How does a protein get a grip on a surface crowded with negative charge? The site here, on an AsnC family transcriptional regulator from Sinobacterium, ran from a helix rich in aspartate and glutamate, through a loop, into a strand. A binder had to compensate these groups for the water it displaced.

The target sequence: MSINSRLLVLLQQNSRATVTELASQLGVSRITVKEHMQRLEKEAIASYTVKLKDEITAQQVRALVLIAVDQGMMKQLSSQLRGIHSVVALHSISGEYDYAATLCADNTALLDQDIDRISETEGVLRTMTSVILSTKFSR

The starting binder, a nanobody: QVQLQESGGGLVQAGGSLRLSCKASGIIFSEFGMTWYRQAPGKERELVALIRRKGSTSTVDSVKGRFTISRDNVQNTVYLEMNNLKPEDTAVYYCNARNARRGLQYWGQGTQVTVSS

Predicted structure:
Amino acid sequence: MSINSRLLVLLQQNSRATVTELASQLGVSRITVKEHMQRLEKEAIASYTVKLKDEITAQQVRALVLIAVDQGMMKQLSSQLRGIHSVVALHSISGEYDYAATLCADNTALLDQDIDRISETEGVLRTMTSVILSTKFSR
Amino acid sequence: QVQLQESGGGLVQAGGSLRLSCKASGIIFSEFGMTWYRQAPGKERELVALIRRKGSTSTVDSVKGRFTISRDNVQNTVYLEMNNLKPEDTAVYYCNARNARRGLQYWGQGTQVTVSS
């Protein structure tokens, strides 16, 4: 594996690892690590973020919402849905529906409010909602 | 039995005004968003204006400032006030009721609007 690939793996395991620790693990100088990190941050790393503990997120609720859209309105729809806070992902899909949205809200009342906002967005013809009861795994 | 009954269409000179009405029966009107569409000969049906359950509206650019959509939840009626009409507004106008969360959609039979120059 290249130094860039190995460095990326180490940062994905612990993004707070020090330059000194990374250099030791990679068998290179601290200057080499800094150069490769700078390259990765320019070319491959979009952002750094945090993953919250389960007890912080335990009461959050998630749903999949399938959305059928008037074809003349499809470009406008993604822009409008981006403004709905609970929508954490939006996918164009094939088949009977045109989009699939993943929603995450602090409680079911907030989830319901944002599902309703989706349903009343200009161009939305039909929605089908499945509340996620549990996540069996994620990679 | 769901029915959407459009009225108020007709022949009008350019620059004139018309008010379309669509009375709904057989639905809980307050639970539906209401939309006016139009279809000119040889063209695809297009959205003209919509009004949501809670009263907010959206109107396409070609009629913005000239057409106003409104609803009366007591009379179960949606209106399209059309001012400064142009020959390109000539079309069959259709009323549509939609509740996307329940997957329900109903259409009226349409009313002809003809704008002469």

Numbering is sequential along each chain, with no antibody scheme. Every structure and outcome here came from computation, and no affinity was measured. Each design was built on the best so far, called the reference, and compared with it.

We begin with glycine in place of the binder's Leu50, histidine in place of Arg52 and glutamine in place of Ala100. In CDR2, Leu50 had rested against the target's Glu122, and Arg52 had hydrogen-bonded to the backbone of Glu120. In CDR3, Ala100 had nestled against the target's Ser119 and Arg126, pairing backbones with Thr127. The changes seemed to hurt predicted binding badly. No reliable pose emerged, and the blame could not be divided.

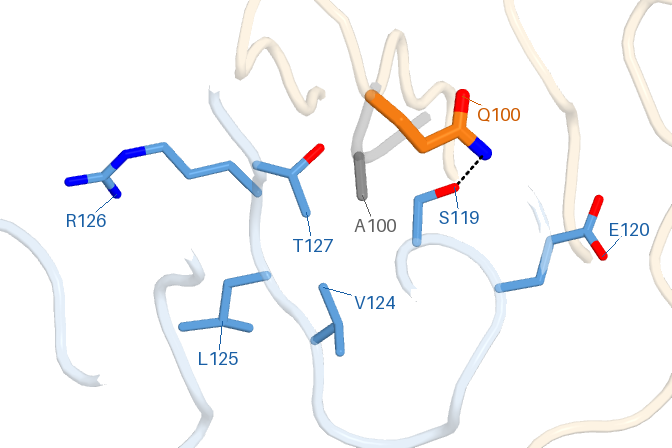
Glutamine in place of Ala100 near Ser119, Arg126 and Thr127, with the old side chain gray, the new one orange and target residues blue. Here and below, any dashes link polar atoms that lie close in one sampled model; some don't hold up in repeat predictions, and the text doesn't count them.

Next came valine in place of Leu50, beside the target's Glu122, and asparagine in place of CDR3's Gly103, which grazed the target's Arg126. This variant was predicted to lower affinity sharply. It could not be placed with confidence, and either change might have been responsible.

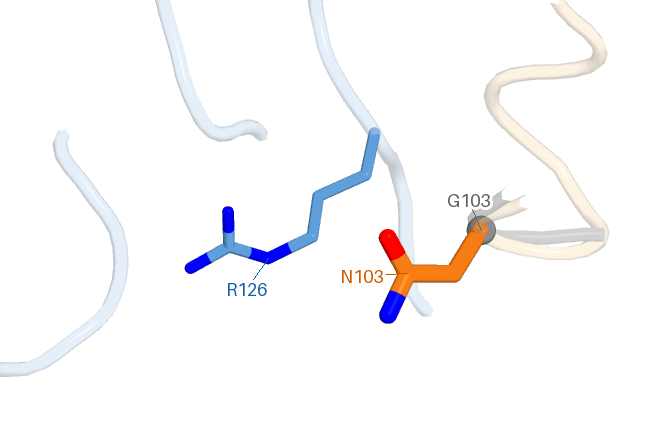
Asparagine in place of Gly103, with the target's Arg126.

Then asparagine went in place of Ala100, the residue lying along the target's strand. Computed binding strength was far below that of the reference, with no trustworthy pose. This change came alone, and suggests that a larger, polar side chain fits poorly where the two backbones meet.

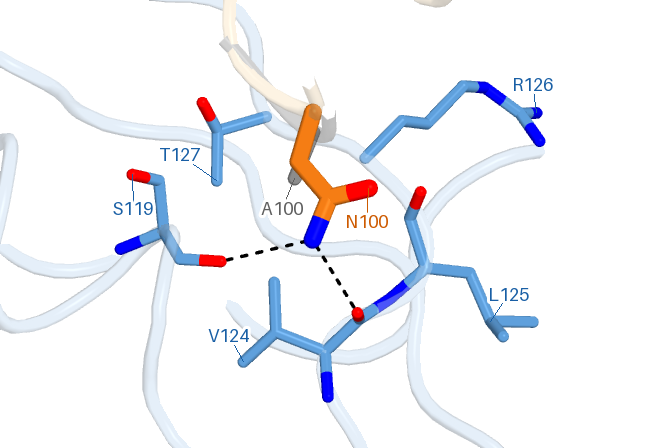
Asparagine in place of Ala100, near the target's Ser119, Arg126 and Thr127.

Another design put lysine in place of both Arg53 and Arg101, and glutamate in place of Gly103. Arg53 had formed salt bridges with the target's Asp116 and Glu120, and Arg101 with Asp112 and Asp116, while Gly103 skimmed Arg126. Carrying these, the nanobody was expected to bind much more weakly, and its pose was uncertain. Lysine keeps the charge but lacks arginine's broad hydrogen-bonding head, although the added acid might also have mattered.

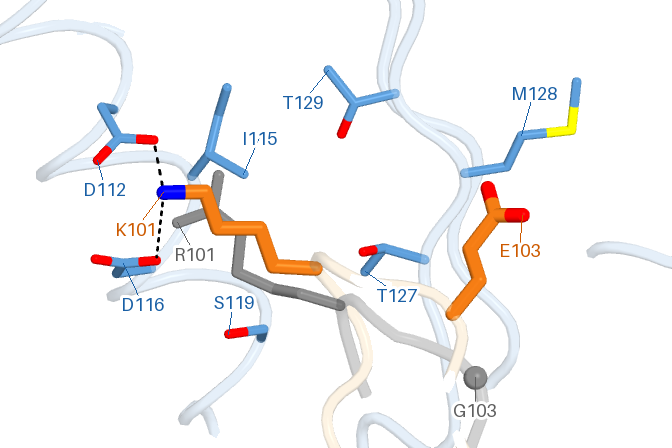
Lysine in place of Arg101 and glutamate in place of Gly103, with target residues including Asp112, Asp116 and Thr127.

Now consider lysine in place of Arg98, a CDR3 residue that leaned on the target's Leu125. The change seemed to help in the prediction, and this became the reference. Lys98 hydrogen-bonded to the backbone of the target's Thr121 and Val124, its compact ammonium group apparently suiting the loop's carbonyls. Elsewhere, framework Leu47 replaced Leu50 against Glu122, Arg101 reached the backbone of Asp112, and Arg52 and Ser58 lost their hydrogen bonds to the target.

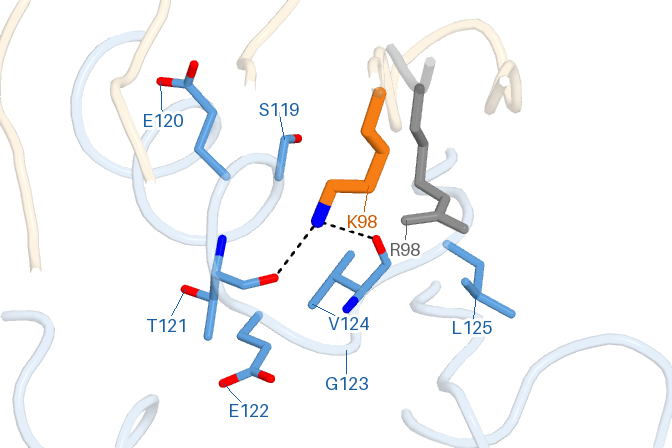
Lysine in place of Arg98, beside the target's Thr121, Val124 and Leu125.

In CDR2 came threonine in place of Arg53, arginine in place of Lys54 and glutamate in place of Ser58. Arg53 had paired with the target's Asp116 and bonded through its own backbone to Glu120; Lys54 only brushed Asp116, and Ser58 had no lasting contact. The variant was predicted to enhance affinity, and all three changes were kept. Thr53 retained the backbone bond, added a side-chain hydrogen bond to Glu120 and packed against it. Arg54 bridged Asp112 and Asp116 and lay against Gln113, while Glu58 stayed clear. Positions 53 and 54 plausibly divided the acids between them, though neither change was isolated.

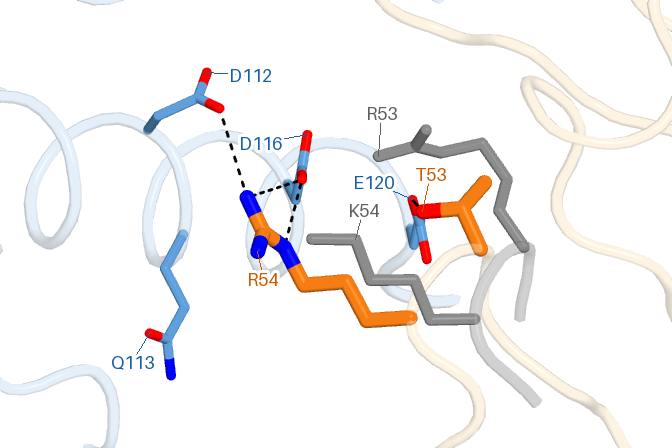
Threonine in place of Arg53 and arginine in place of Lys54, with the target's Asp112, Gln113, Asp116 and Glu120.

The following design had tyrosine in place of Thr53, which held the target's Glu120, and tryptophan in place of Arg101, which engaged Asp112, Asp116 and Ile115. Modelled binding fell far short of the reference, without a credible pose. Neutral rings cannot form salt bridges, and their bulk may have added to the cost.

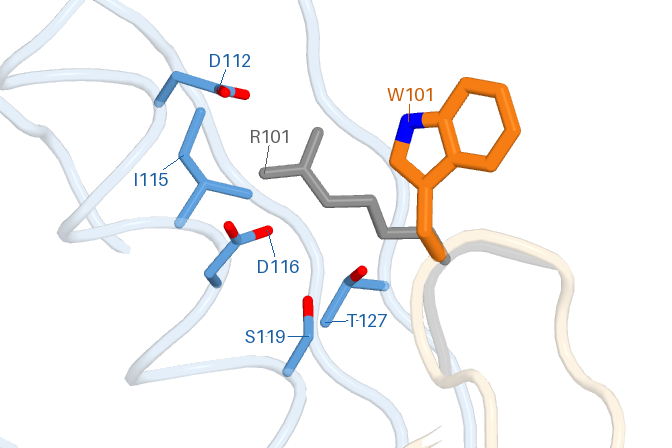
Tryptophan in place of Arg101, laid onto the earlier pose near Asp112, Ile115 and Asp116.

Then came tyrosine in place of Arg52, alanine in place of Thr53 and tryptophan in place of Lys98. The first two residues had touched the target's Glu120, and the lysine its loop backbone. So changed, the nanobody was predicted to be a much weaker binder. No pose was dependable; losing a hydroxyl and two positive charges together offers a possible explanation.

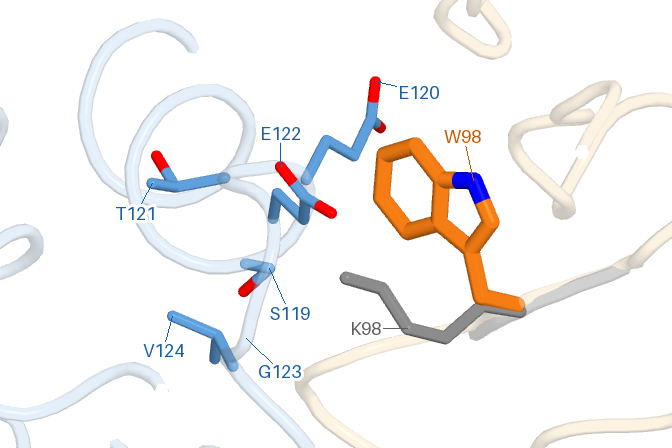
Tryptophan in place of Lys98, laid onto the earlier pose near Thr121 and Val124.

What about glutamate in place of Arg102, a CDR3 residue with no persistent hold on the target? The change seemed to do essentially nothing to predicted binding, and the reference stood. Glutamate made no lasting contact either, so charge probably mattered little at this position.

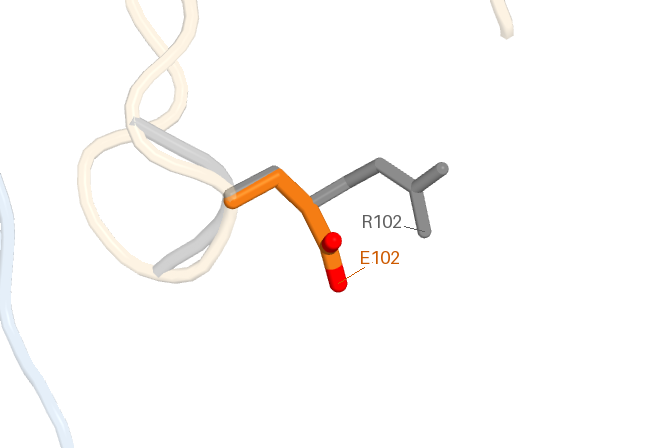
Glutamate in place of Arg102, with no target residue near enough to draw.

In CDR1, threonine went in place of Ile28 and leucine in place of Gly33, neither of which had consistently touched the target. The variant was computed to raise affinity and became the reference. Thr28 remained out of contact, while Leu33 settled against the target's Glu120. Even glutamate has a hydrocarbon stem to pack against, making leucine the likelier contributor, though it was not tested alone.

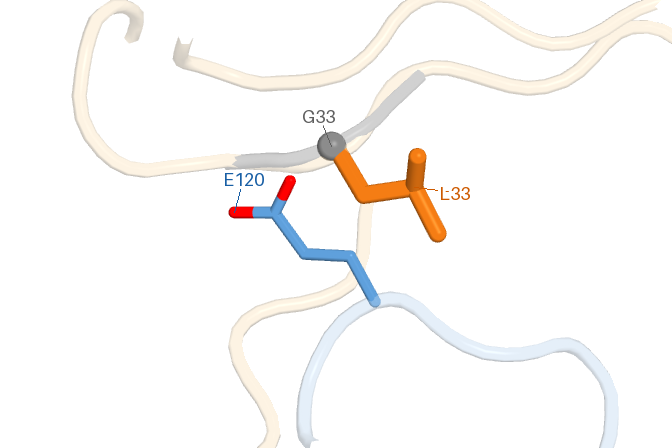
Leucine in place of Gly33, with the target's Glu120.

Next were asparagine in place of Arg54, partner to the target's Asp112, Asp116 and Gln113, and leucine in place of Gly103, at the fringe of Leu125 and Arg126. Predicted binding strength was far lower than for the reference. Leu103 did pack against Arg126, but Asn54 lost touch with the target. The binder's Glu58 also drew near the like-charged Glu122, and Lys98 let go of Thr121. The missing salt bridges probably outweighed the new packing.

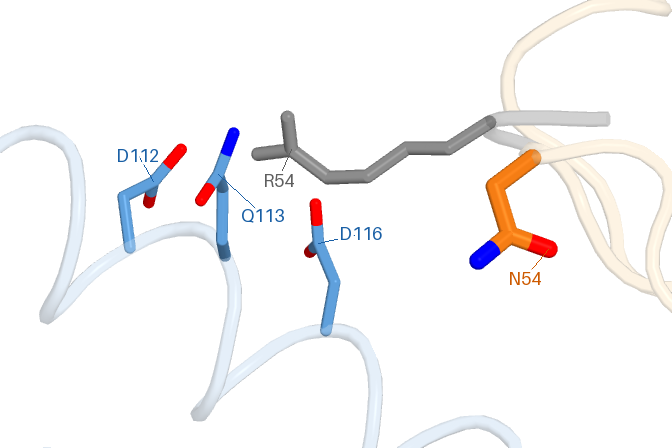
Asparagine in place of Arg54, with the target's Asp112, Gln113 and Asp116.

Another design put tyrosine in place of both Arg54 and Arg101, which shared the target's Asp112 and Asp116, and tryptophan in place of Gly103, near its strand. With these, the nanobody was expected to bind far more weakly. It found no convincing pose, perhaps because the aspartates had lost their positive partners.

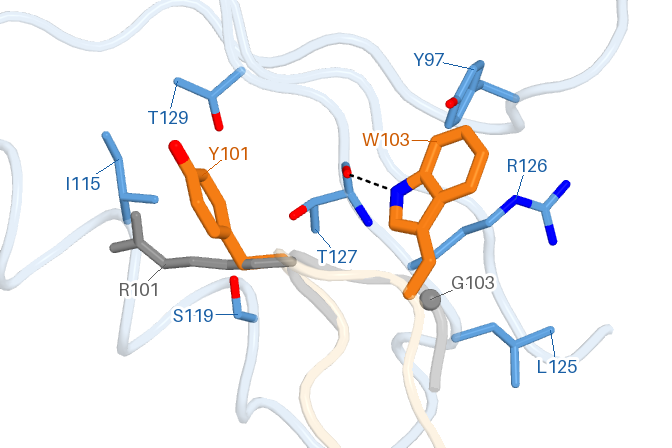
Tyrosine in place of Arg101 and tryptophan in place of Gly103, with target residues including Ile115, Leu125 and Arg126.

Then came valine in place of Thr53, on the target's Glu120, and arginine in place of Lys98, on Thr121 and Val124. The changes seemed to hurt predicted binding, so the reference stayed. Valine, shaped like threonine but without the hydroxyl, kept only the backbone bond to Glu120. Arg98 bonded to the loop backbone and additionally to that of Ser119, but no longer packed against Val124, and Leu47 left Glu122. Lost packing and the missing hydroxyl could both have contributed.

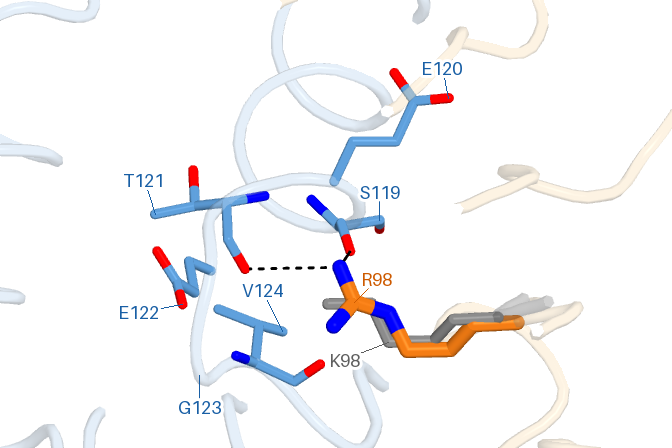
Arginine in place of Lys98, near the target's Ser119, Thr121 and Val124.

Now take serine in place of CDR1's Glu31, glutamine in place of Leu33 and lysine in place of Arg54. Glu31 had no regular partner, Leu33 lay on the target's Glu120, and Arg54 spanned Asp112, Gln113 and Asp116. The variant was predicted to reduce affinity greatly. Ser31 stayed clear and Gln33 still packed on Glu120, but Lys54 held only Asp116. Lysine's narrower reach is the likeliest cause, though unproven.

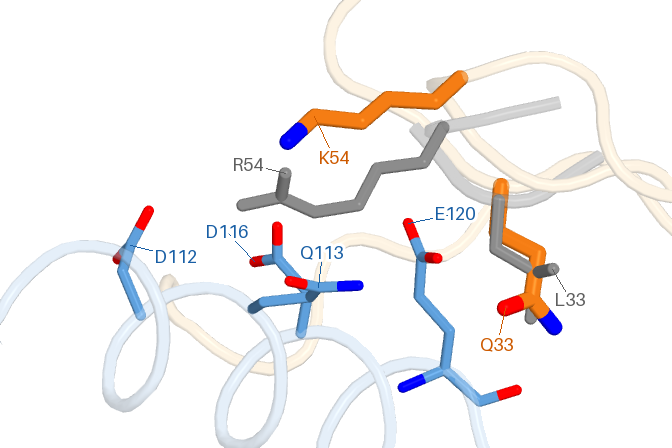
Lysine in place of Arg54 and glutamine in place of Leu33, with the target's Asp112, Gln113, Asp116 and Glu120.

The next design had isoleucine in place of Thr53, glycine in place of Arg101 and methionine in place of Gly103. These had respectively bonded to the target's Glu120, bridged its aspartates and skirted its strand. Computed binding was far weaker than the reference's, and the pose was unresolved. Taking polar partners away from the acids may explain it.

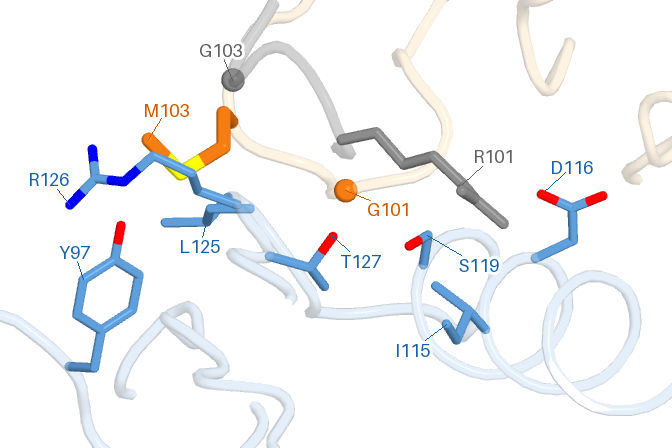
Glycine in place of Arg101 and methionine in place of Gly103, laid onto the earlier pose near Ile115, Asp116 and Arg126.

Then there were histidine in place of Leu33, tryptophan in place of Ala100 and glutamine in place of Arg101. Leu33 had covered the target's Glu120, Ala100 had fitted against Ser119, Val124 and Arg126, and Arg101 had held the aspartates. Carrying these, the nanobody was predicted to bind much less well, with no secure pose. Crowding at the strand and lost charge were both plausible causes.

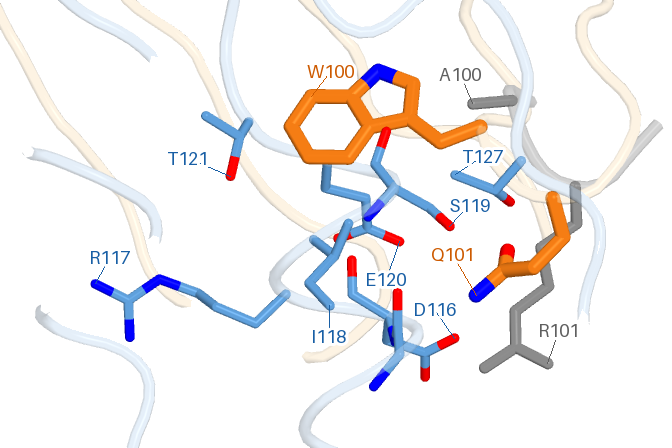
Tryptophan in place of Ala100 and glutamine in place of Arg101, laid onto the earlier pose near Asp116, Ser119 and Thr127.

The best design overall therefore carried Thr28, Leu33, Thr53, Arg54, Glu58 and Lys98. Its interface was modelled with confidence, and it was predicted to bind far better than the starting nanobody.

Its sequence: QVQLQESGGGLVQAGGSLRLSCKASGITFSEFLMTWYRQAPGKERELVALIRTRGSTETVDSVKGRFTISRDNVQNTVYLEMNNLKPEDTAVYYCNAKNARRGLQYWGQGTQVTVSS

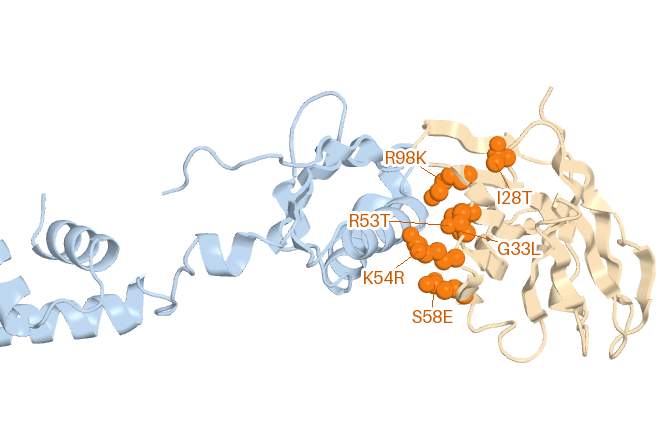
The final complex, with the target pale blue, the binder pale orange and side chains that differ from the start as orange spheres.

So what does this target want? The predictions favored arginines at binder positions 54 and 101, facing the target's Asp112 and Asp116, and lysine at 98 for the loop backbone at Thr121 and Val124. They favored a small alanine at 100, where the binder's backbone paired with Thr127. Around the target's Glu120, they favored threonine's hydroxyl at 53 and packing from Leu33 and Arg52, with Leu47 resting on Glu122.

They argued against enlarging Ala100 and, less directly, against replacing either aspartate-facing arginine, even with lysine, or adding aromatic bulk at the interface. Every design that replaced Gly103 fared badly, but always alongside other changes. Charge seemed to count where it had a partner: reversing it at position 102 left predicted binding about the same.